The target is an F-box domain-containing protein from Bdelloidea: MNRSNVYLLDLPNEILFNILKKLQNADVLYSLLGINNDRLDSIARNAMFSNILNFISNVQNTIINDFQLNRFCDYILPEISHNVKYLIVESTSIERILLATHYPNLIHLKIFNFQCDYSLQYFTDDSSLRQIFKQQIKKLDLVNKDSEVGL

The starting design is a 72-residue minibinder: DNRYLKTLRIEGRRNKETGNLVYDVEAEYWKGKKLRVKEIVIETDDEDYDLRDALRAIWKETPPPKYLEEFN

Co-folded model of the target and the binder:
């Protein structure tokens, strides 16, 4: 006698959210946004997965690769950037990420491997990002994990 | 002198009693193999003062890391 299979997607939203919360928000968005499944797409668009975006690998603070970054900037960020409040990036990725779209609610910025020659261009009067740094950003963190390598 | 910046944090707020802009700055840096912390509070009535001005203020208080030397 055959019995009905229990589909994984029959799980309640609360259980799915608990599973997805164990992943980085960027991984959830990269994997689920734009998938041909209305329920999973709607779950990925929940603000809880967009409020804090970390583009640094959790292993040794390496960044995501350029292919993933460009896909994220071209296709993912424009759809959820209105939810982003805290952005964690590597210094060489700042321009690509911050110019990808408008971030009306961004208030915290954390930059790994800060290098003045790349980052100063965002503080000029002619930068399209000047307004964010002057009136919107409340907290700026600069982290340099290579400080002792500069022998 | 072998001082290298490890972290720099700047947080902006308003002083509730004066209405002035306040920037709380914390720098962690290596002096040799020892980690040091320096804290600065900047308060100003200049409404045009921003995060870049605060960065410049902290440069005088810590040795510039290689990537921050142009602020000197």
């Amino acid at each position: 006698m055959n019995r009905s299979n229990v589909y994984l997607l029959d799980l309640p939203n609360e259980i799915l959210f608990n599973i997805l919360k164990k992943l980085q928000n960027a991984d959830v968005l990269y994997s689920l946004l734009g998938i041909n499944n209305d329920r999973l797409d709607s779950i990925a668009r929940n603000a809880m997965f967009s409020n804090i975006l970390n583009f640094i690998s959790n292993v040794q603070n390496t960044i995501i690769n350029d292919f993933q970054l460009n896909r994220f900037c071209d296709y993912i960020l424009p759809e959820i950037s209105h939810n982003v409040k805290y952005l964690i990036v590597e210094s060489t990725s700042i321009e690509r990420i911050l110019l990808a779209t408008h971030y009306p609610n961004l208030i915290h910025l954390k930059i790994f491997n800060f290098q003045c020659d790349y980052s100063l261009q965002y503080f000029t009067d002619d930068s399209s990002l000047r307004q964010i740094f002057k009136q919107q950003i409340k907290k700026l963190d600069l982290v340099n994990k290579d400080s002792e390598v500069g022998l | 002198d072998n001082r290298y910046l490890k972290t720099l944090r700047i947080e902006g707020r308003r002083n509730k009693e004066t209405g002035n802009l306040v920037y709380d700055v914390e720098a962690e840096y290596w002096k040799g193999k020892k980690l040091r912390v320096k804290e600065i509070v900047i308060e100003t009535d200049d409404e045009d003062y921003d995060l870049r001005d605060a960065l410049r203020a902290i440069w005088k208080e810590t040795p510039p890391p290689k990537y921050l030397e142009e602020f000197n």

The site combines a strand edge with a neighbouring hydrophobic patch. The binder's first strand makes backbone hydrogen bonds with target Lys138, Leu140, Leu142 and Asn144, while its first helix rests against target Phe123 and Ile137. All structures and binding outcomes here are computed predictions rather than measurements. Each step edits the running best, initially the starting design, and is compared with it.

## Step 1: E69L

Binder Glu69, in the second helix, has no steady contact with the target. Is E69L predicted to make the binder less effective?

Result: No, about equally effective. Leu69 reaches target Cys116, but this added hydrophobic contact brings no clear benefit, and the edit is not kept.

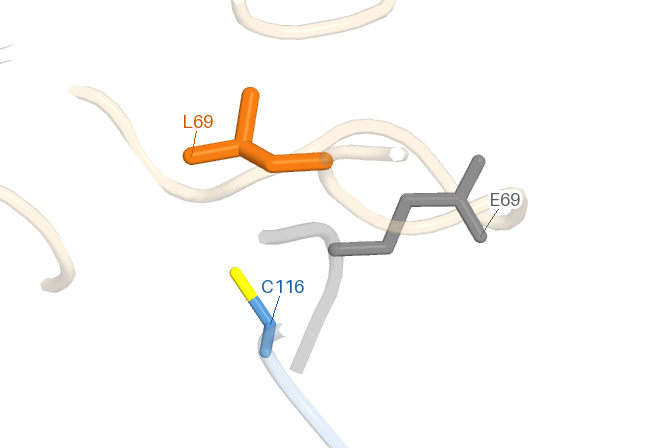
E69L beside target Cys116, with the old side chain gray, the new one orange and the target's residues blue. Only one of the repeated predictions is pictured each time, with dashes for its possible hydrogen bonds; the text follows the consensus of the predictions, so the two can differ.

## Step 2: F71W

Binder Phe71, also in the second helix, has no lasting partner on the target. Should F71W be considered a predicted gain-of-binding variant?

Result: No, it is predicted to be neutral. The larger ring only grazes target Gln115, probably burying little extra surface. Phe71 stays.

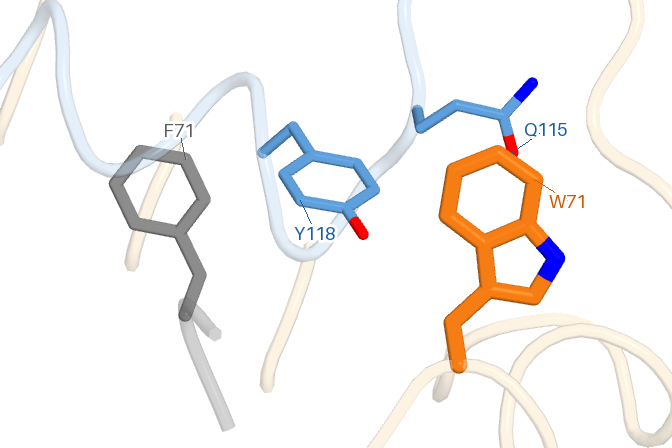
F71W with target Gln115 and Tyr118, the old binder laid onto the new pose.

## Step 3: W30F

Binder Trp30, in the second strand, hydrogen-bonds to target Ser147. Does W30F favour or disfavour predicted binding?

Result: It does neither. Phenylalanine lacks the indole NH and holds no steady target contact, which suggests that the hydrogen bond contributes little. The edit is set aside.

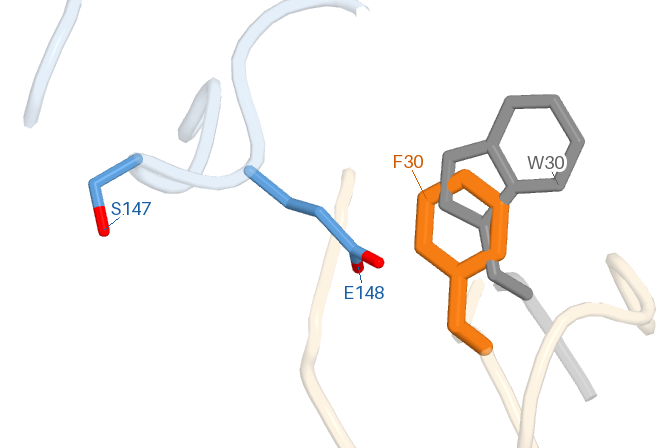
W30F with target Ser147 and Glu148.

## Step 4: L8F, I10N, R52E, Y67F

In the binder's first strand, Leu8 and Ile10 pair through their backbones with target Leu142 and Leu140. In its helices, Arg52 lies against target Phe123, and Tyr67 brushes target Gln115, Cys116 and Asn144. Does a variant with L8F, I10N, R52E and Y67F retain less predicted affinity than the running best?

Result: Yes, far less is predicted, and it is dropped. The variant cannot be placed reliably on the target. Polar Asn10 or negatively charged Glu52 may suit the hydrophobic patch poorly, but no single edit can be blamed.

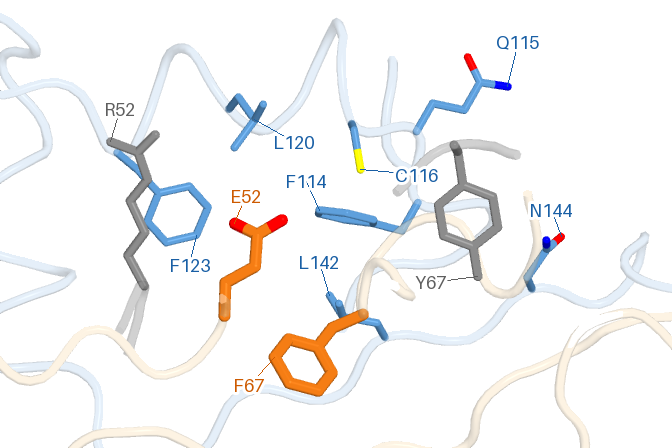
R52E and Y67F laid onto the earlier design's pose, with target residues including Cys116, Phe123 and Asn144.

## Step 5: W30T, D50W, R52L, L55M

Binder Trp30 bonds to target Ser147, the binder's loop residue Asp50 meets target Lys134, and its first helix presents Arg52 and Leu55 to target Phe123. If you introduce W30T, D50W, R52L and L55M, does predicted binding go down?

Result: Yes, predicted binding drops sharply, and no dependable pose emerges. Changing both neighbours of target Phe123 may spoil the fit even though the replacements are hydrophobic, although the four effects cannot be separated. None is kept.

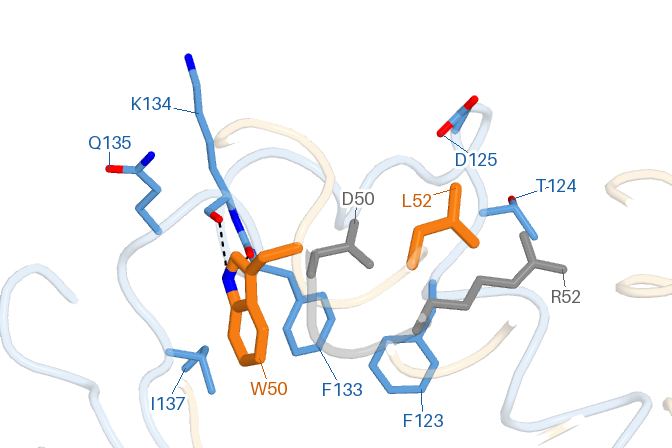
R52L and D50W with target residues including Phe123, Phe133 and Lys134.

## Step 6: Y4W, L8F, E70K, F71H

On the binder's first strand, Tyr4 touches target Ser147 and Leu8 lies against target Leu142. Binder Glu70 and Phe71 have no steady target partners. Are Y4W, L8F, E70K and F71H expected to make a weaker binder?

Result: No, predicted binding is essentially unchanged. Trp4 meets target Asp146 and Gly150, bonding to the former's backbone, and binder Trp30 gains a bond to the backbone of target Ser147. Phe8 preserves leucine's contacts, suggesting room for a larger hydrophobic group, while Lys70 and His71 remain unengaged. The running best stands.

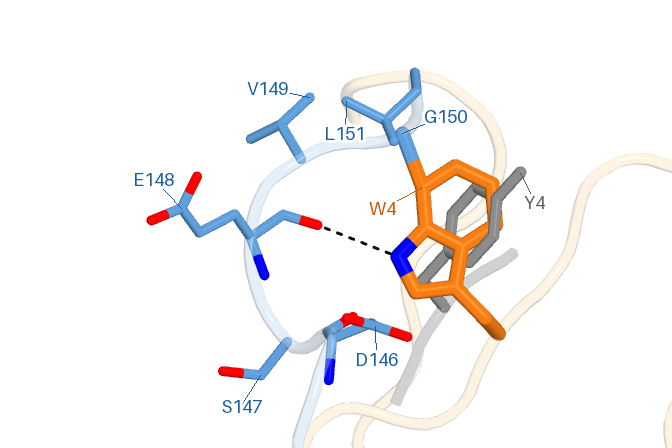
Y4W with target residues Asp146 through Leu151.

## Step 7: W30K

This edit puts a flexible, positive side chain where binder Trp30 bonds to target Ser147. Does W30K render the binder less effective in the prediction?

Result: No, about equally effective. Lys30 finds no lasting partner, and the salt bridge from binder Arg9 to target Asp141 also disappears. Neither lost interaction seems essential. The edit is not carried forward.

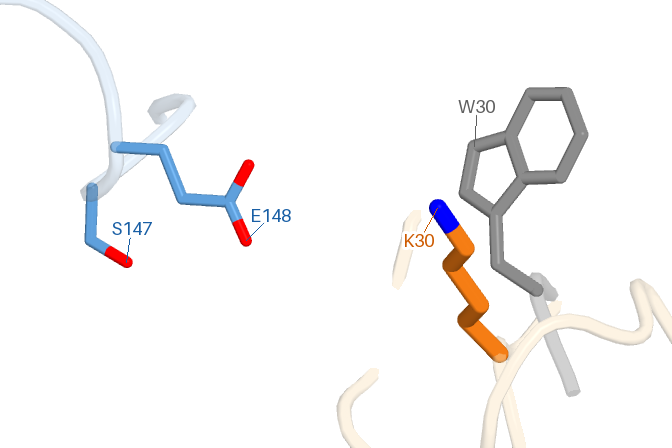
W30K with target Ser147 and Glu148.

## Step 8: Y4A

Alanine removes the ring of binder Tyr4, which rests on target Ser147. Should Y4A count as a predicted gain of binding?

Result: No, the computed effect is neutral. Ala4 has no steady target contact, so the ring apparently adds little in this pose. Tyr4 stays.

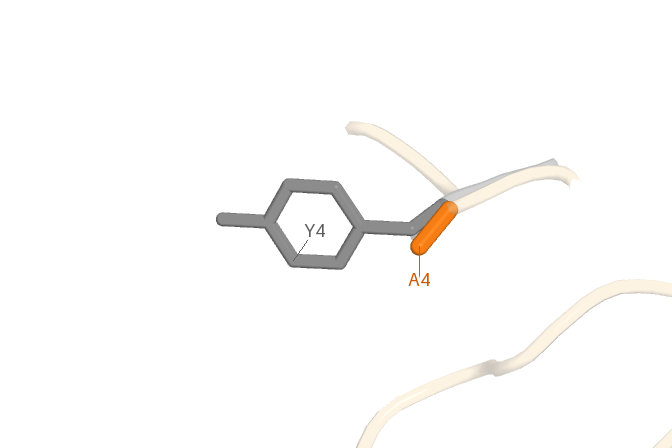
Y4A, the old binder laid onto the new pose, with no target residue close enough to draw.

## Step 9: R52N

Binder Arg52 lies against target Phe123 from the first helix. Does R52N, with its shorter, uncharged side chain, favour or disfavour modelled binding?

Result: Neither. Asn52 still touches target Phe123 and adds a hydrogen bond to its backbone, so a positive charge seems unnecessary here. The starting design remains the running best.

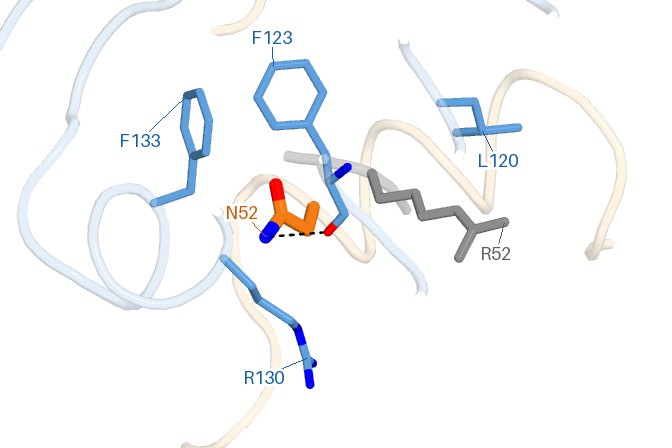
R52N with target Leu120, Phe123, Arg130 and Phe133.

## Step 10: D50Y

Binder Asp50 sits in the loop before the first helix, against target Lys134. Does the D50Y variant retain less predicted affinity than the running best?

Result: No, it is predicted to hold more. Tyr50 keeps the contact with target Lys134 and also reaches target Phe133. The pose shifts, and binder Arg9 no longer has its charge close to the like charge of target Lys139. Aromatic packing and reduced repulsion may both help. D50Y becomes the running best.

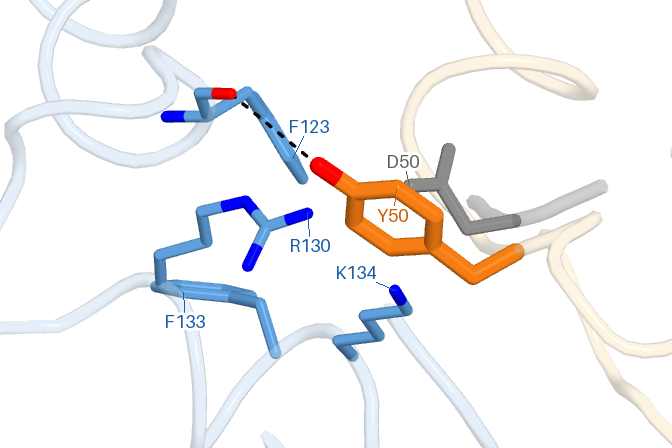
D50Y with target Phe123, Arg130, Phe133 and Lys134.

## Step 11: E70V

In the running best, binder Glu70 in the second helix lies near another negative residue, target Asp117. If you introduce E70V, does predicted binding go down?

Result: Yes, predicted binding falls a long way. Val70 makes no steady contact, the pose shifts, and binder Leu5 loses touch with target Phe114. Removing a repulsion might be expected to help, so the local contacts do not explain the loss. Glu70 stays.

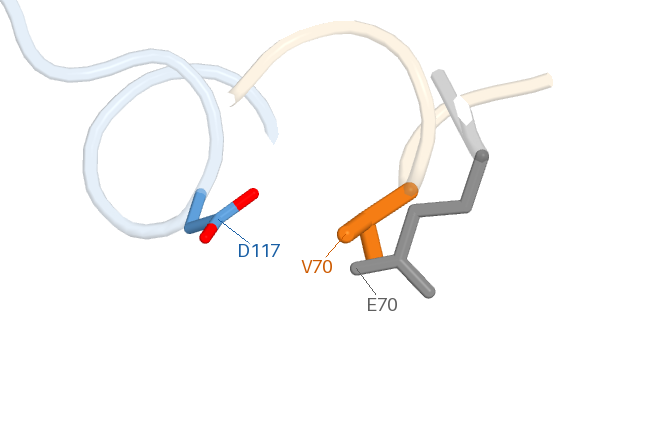
E70V with target Asp117.

## Step 12: W59F

Binder Trp59, in the first helix, lies over target Cys116 and Leu120. Is W59F predicted to make this a weaker binder?

Result: Yes, much weaker in the prediction. Phe59 keeps target Leu120 but trades Cys116 for Leu142. As the pose shifts, binder Tyr50 leaves target Phe133, binder Phe71 leaves target Leu120, and binder Arg9 again approaches the charge of target Lys139. Binder Leu55 gains contact with target Leu140, apparently too little to compensate. The larger indole may set how the helices sit, and it is retained.

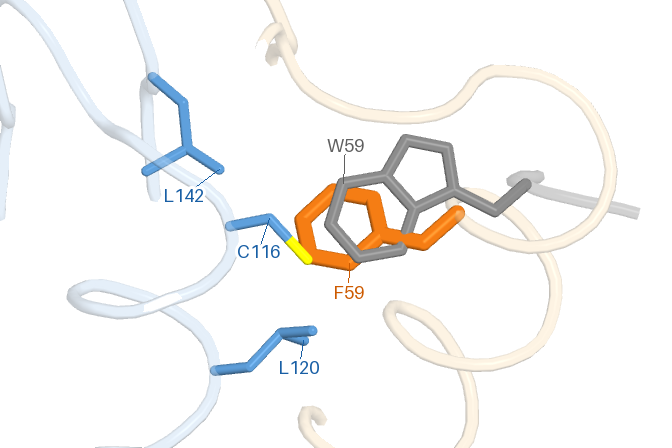
W59F with target Cys116, Leu120 and Leu142.

## Step 13: L5T, Y50V, L55F, L68S

Binder Leu5, on the first strand, touches target Phe114 and bonds through its backbone to target Asn144. Binder Tyr50 covers target Phe133 and Lys134, Leu55 meets target Phe123, and Leu68 in the second helix skims target Asp117. Do L5T, Y50V, L55F and L68S render the modelled binder less effective?

Result: Yes, it is predicted to be far less effective. Thr5 keeps only the backbone bond, while Val50 and Ser68 disengage. Phe55 reaches target Phe114, Leu120, Phe123 and Leu142, but in the shifted pose binder Leu51, Arg52 and Phe71 each lose a hydrophobic partner. Losses across the interface probably outweigh this local gain, and the set is dropped.

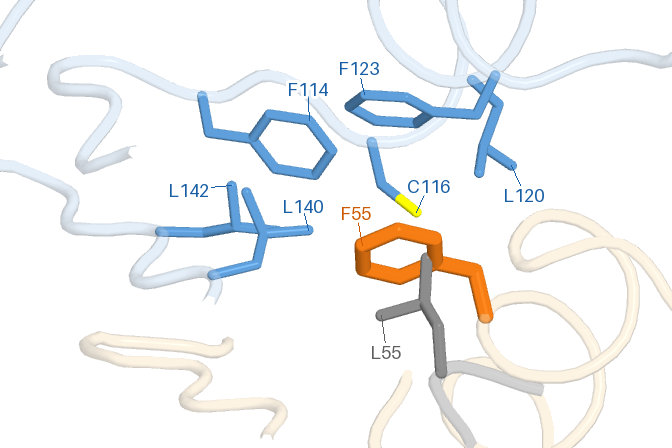
L55F with target residues including Phe114, Leu120, Phe123 and Leu142.

## Step 14: I10P

Binder Ile10 meets target Leu140 through both backbone hydrogen bonding and side-chain packing. Should I10P be considered a predicted gain-of-binding variant?

Result: No, it loses a great deal of predicted binding, and its placement is uncertain. Proline has no backbone NH to donate and fits poorly within a strand, so it probably disrupts the pairing. Ile10 stays.

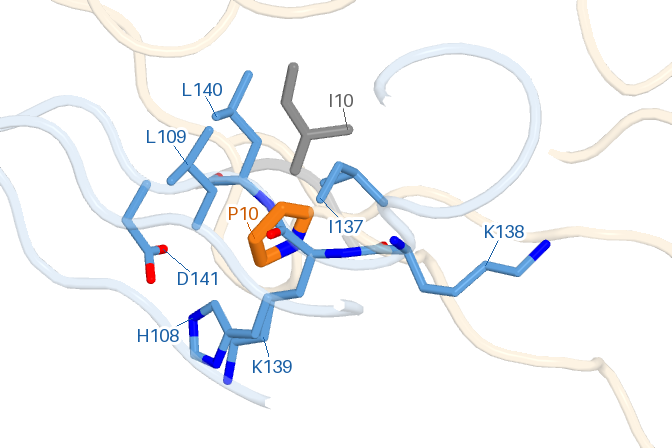
I10P laid onto the earlier design's pose, with target residues including Lys139, Leu140 and Asp141.

## Step 15: R9N, E11Q, W30L, Y50Q

On the binder's first strand, Arg9 and Glu11 both touch target Lys139. Binder Trp30 now rests on target Val149, and Tyr50 on target Phe133 and Lys134. Do R9N, E11Q, W30L and Y50Q favour or disfavour predicted binding?

Result: They strongly disfavour it and are discarded. Asn9 hydrogen-bonds to target Asp141, but Gln11 and Leu30 make only glancing contacts, and Gln50 keeps target Lys134 alone. The shifted binder gains backbone bonds to target Gln135, while its Phe71 leaves target Leu120. The new polar contacts may not repay the lost hydrophobic packing.

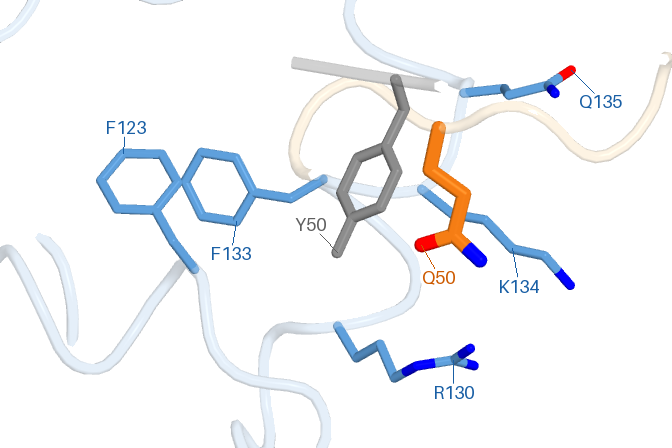
Y50Q with target residues including Phe133, Lys134 and Gln135.

## Step 16: R9H, Y50D, L51I, P63L

Binder Arg9 touches target Lys139, Tyr50 covers target Phe133 and Lys134, and Leu51 in the first helix meets target Ile137 and Leu140. Binder Pro63, in the loop between the helices, has no steady partner. Does a variant with R9H, Y50D, L51I and P63L retain less predicted affinity than the running best?

Result: No, it holds more predicted affinity and becomes the running best. His9 hydrogen-bonds to target Asp141, and Leu63 reaches target Cys116. Asp50 gives up target Phe133, but in the shifted pose binder Ile51 and Arg52 both meet that ring, with Ile51 also lying along target Ile137 through Leu140. The helix may thus take over the tyrosine's role, though no edit can be credited alone.

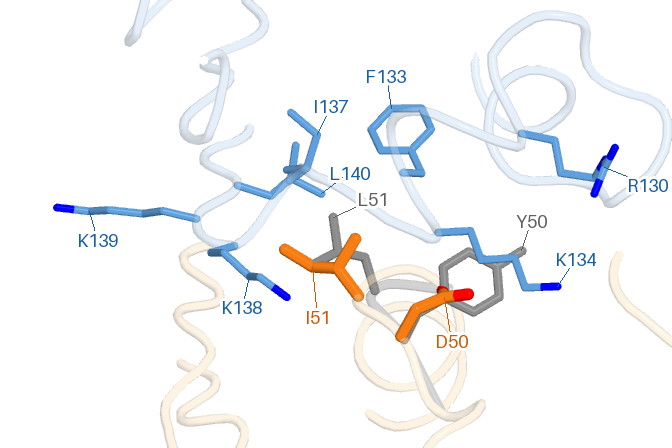
L51I and Y50D with target residues including Phe133, Lys134, Ile137 and Leu140.

## Step 17: L5T, L8E, W30S, F71W

Binder Leu5 and Leu8 now both lie against target Leu142, their backbones bonded to the target strand. Binder Trp30 grazes target Asp146, and Phe71 rests on target Leu120 and Phe123. If you introduce L5T, L8E, W30S and F71W, does predicted binding go down?

Result: Yes, predicted binding drops steeply. The binder adopts a different pose in which none of the edited residues holds a steady contact. Placing a charge against target Leu142 is a plausible cause, though it is not tested alone. The set is rejected.

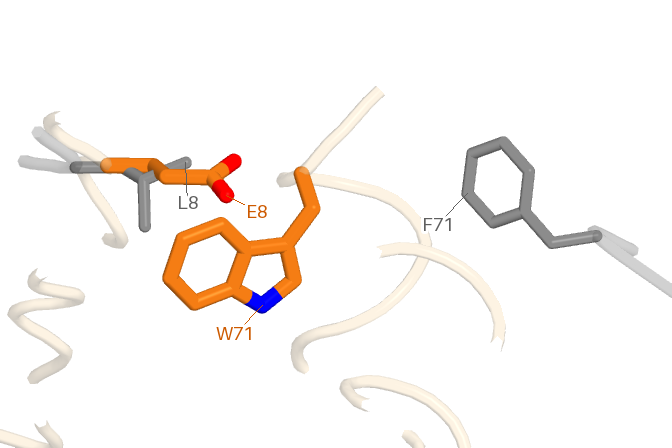
L8E and F71W, the old binder laid onto the new pose, with no target residue close enough to draw.

## Step 18: E70V

In the current running best, binder Glu70 only brushes target Leu120. Is E70V expected to make this design a weaker binder?

Result: No, predicted binding is about the same. Val70 settles against target Leu120 and binder Trp59 gains target Leu142, perhaps offsetting a lost salt bridge from binder Lys6 to target Asp146. The contrast with step 11 suggests that this edit's effect depends on the surrounding sequence and pose. It is not kept.

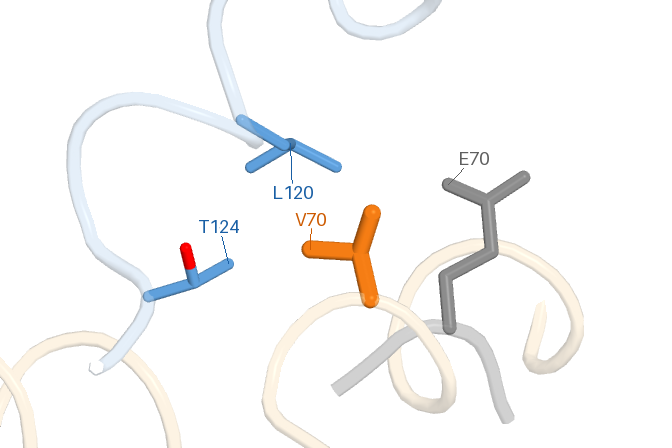
E70V with target Leu120 and Thr124.

## What this target wants

The best design overall comes from step 16: DNRYLKTLHIEGRRNKETGNLVYDVEAEYWKGKKLRVKEIVIETDDEDYDIRDALRAIWKETLPPKYLEEFN

It is predicted to bind far better than the start. Because position 50 returns to aspartate, it differs only by R9H, L51I and P63L.

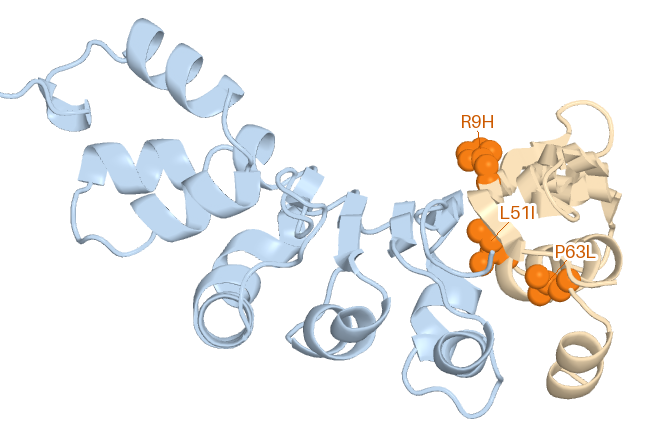
The final complex, with the target pale blue, the binder pale orange and side chains that differ from the start as orange spheres.

The predictions favour an intact edge strand, with binder Lys6, Leu8, Ile10 and Gly12 pairing with the backbones of target Asn144, Leu142, Leu140 and Lys138. Hydrophobic side chains at binder positions 5, 8 and 10 suit the target's leucines. Binder His9 supplies a polar partner for target Asp141, although such a bond alone does not ensure a gain.

They also favour broad coverage of the adjoining hydrophobic patch. Target Phe133 is covered in both improved designs, either by binder Tyr50 or by binder Ile51 and Arg52. Binder Leu55 and Phe71 offer nonpolar surfaces to target Phe123, the large ring of binder Trp59 meets target Phe114 and Leu120, and binder Leu63 and Tyr67 cover target Cys116. Binder positions 4, 30 and 69 appear tolerant, at least in the starting design.

The predictions argue against proline at binder position 10 and a smaller ring at 59. Less certainly, since these edits come in groups, they discourage polar or charged replacements at 5, 8 and 10. They favour new contacts that leave the strand paired and the hydrophobic patch covered.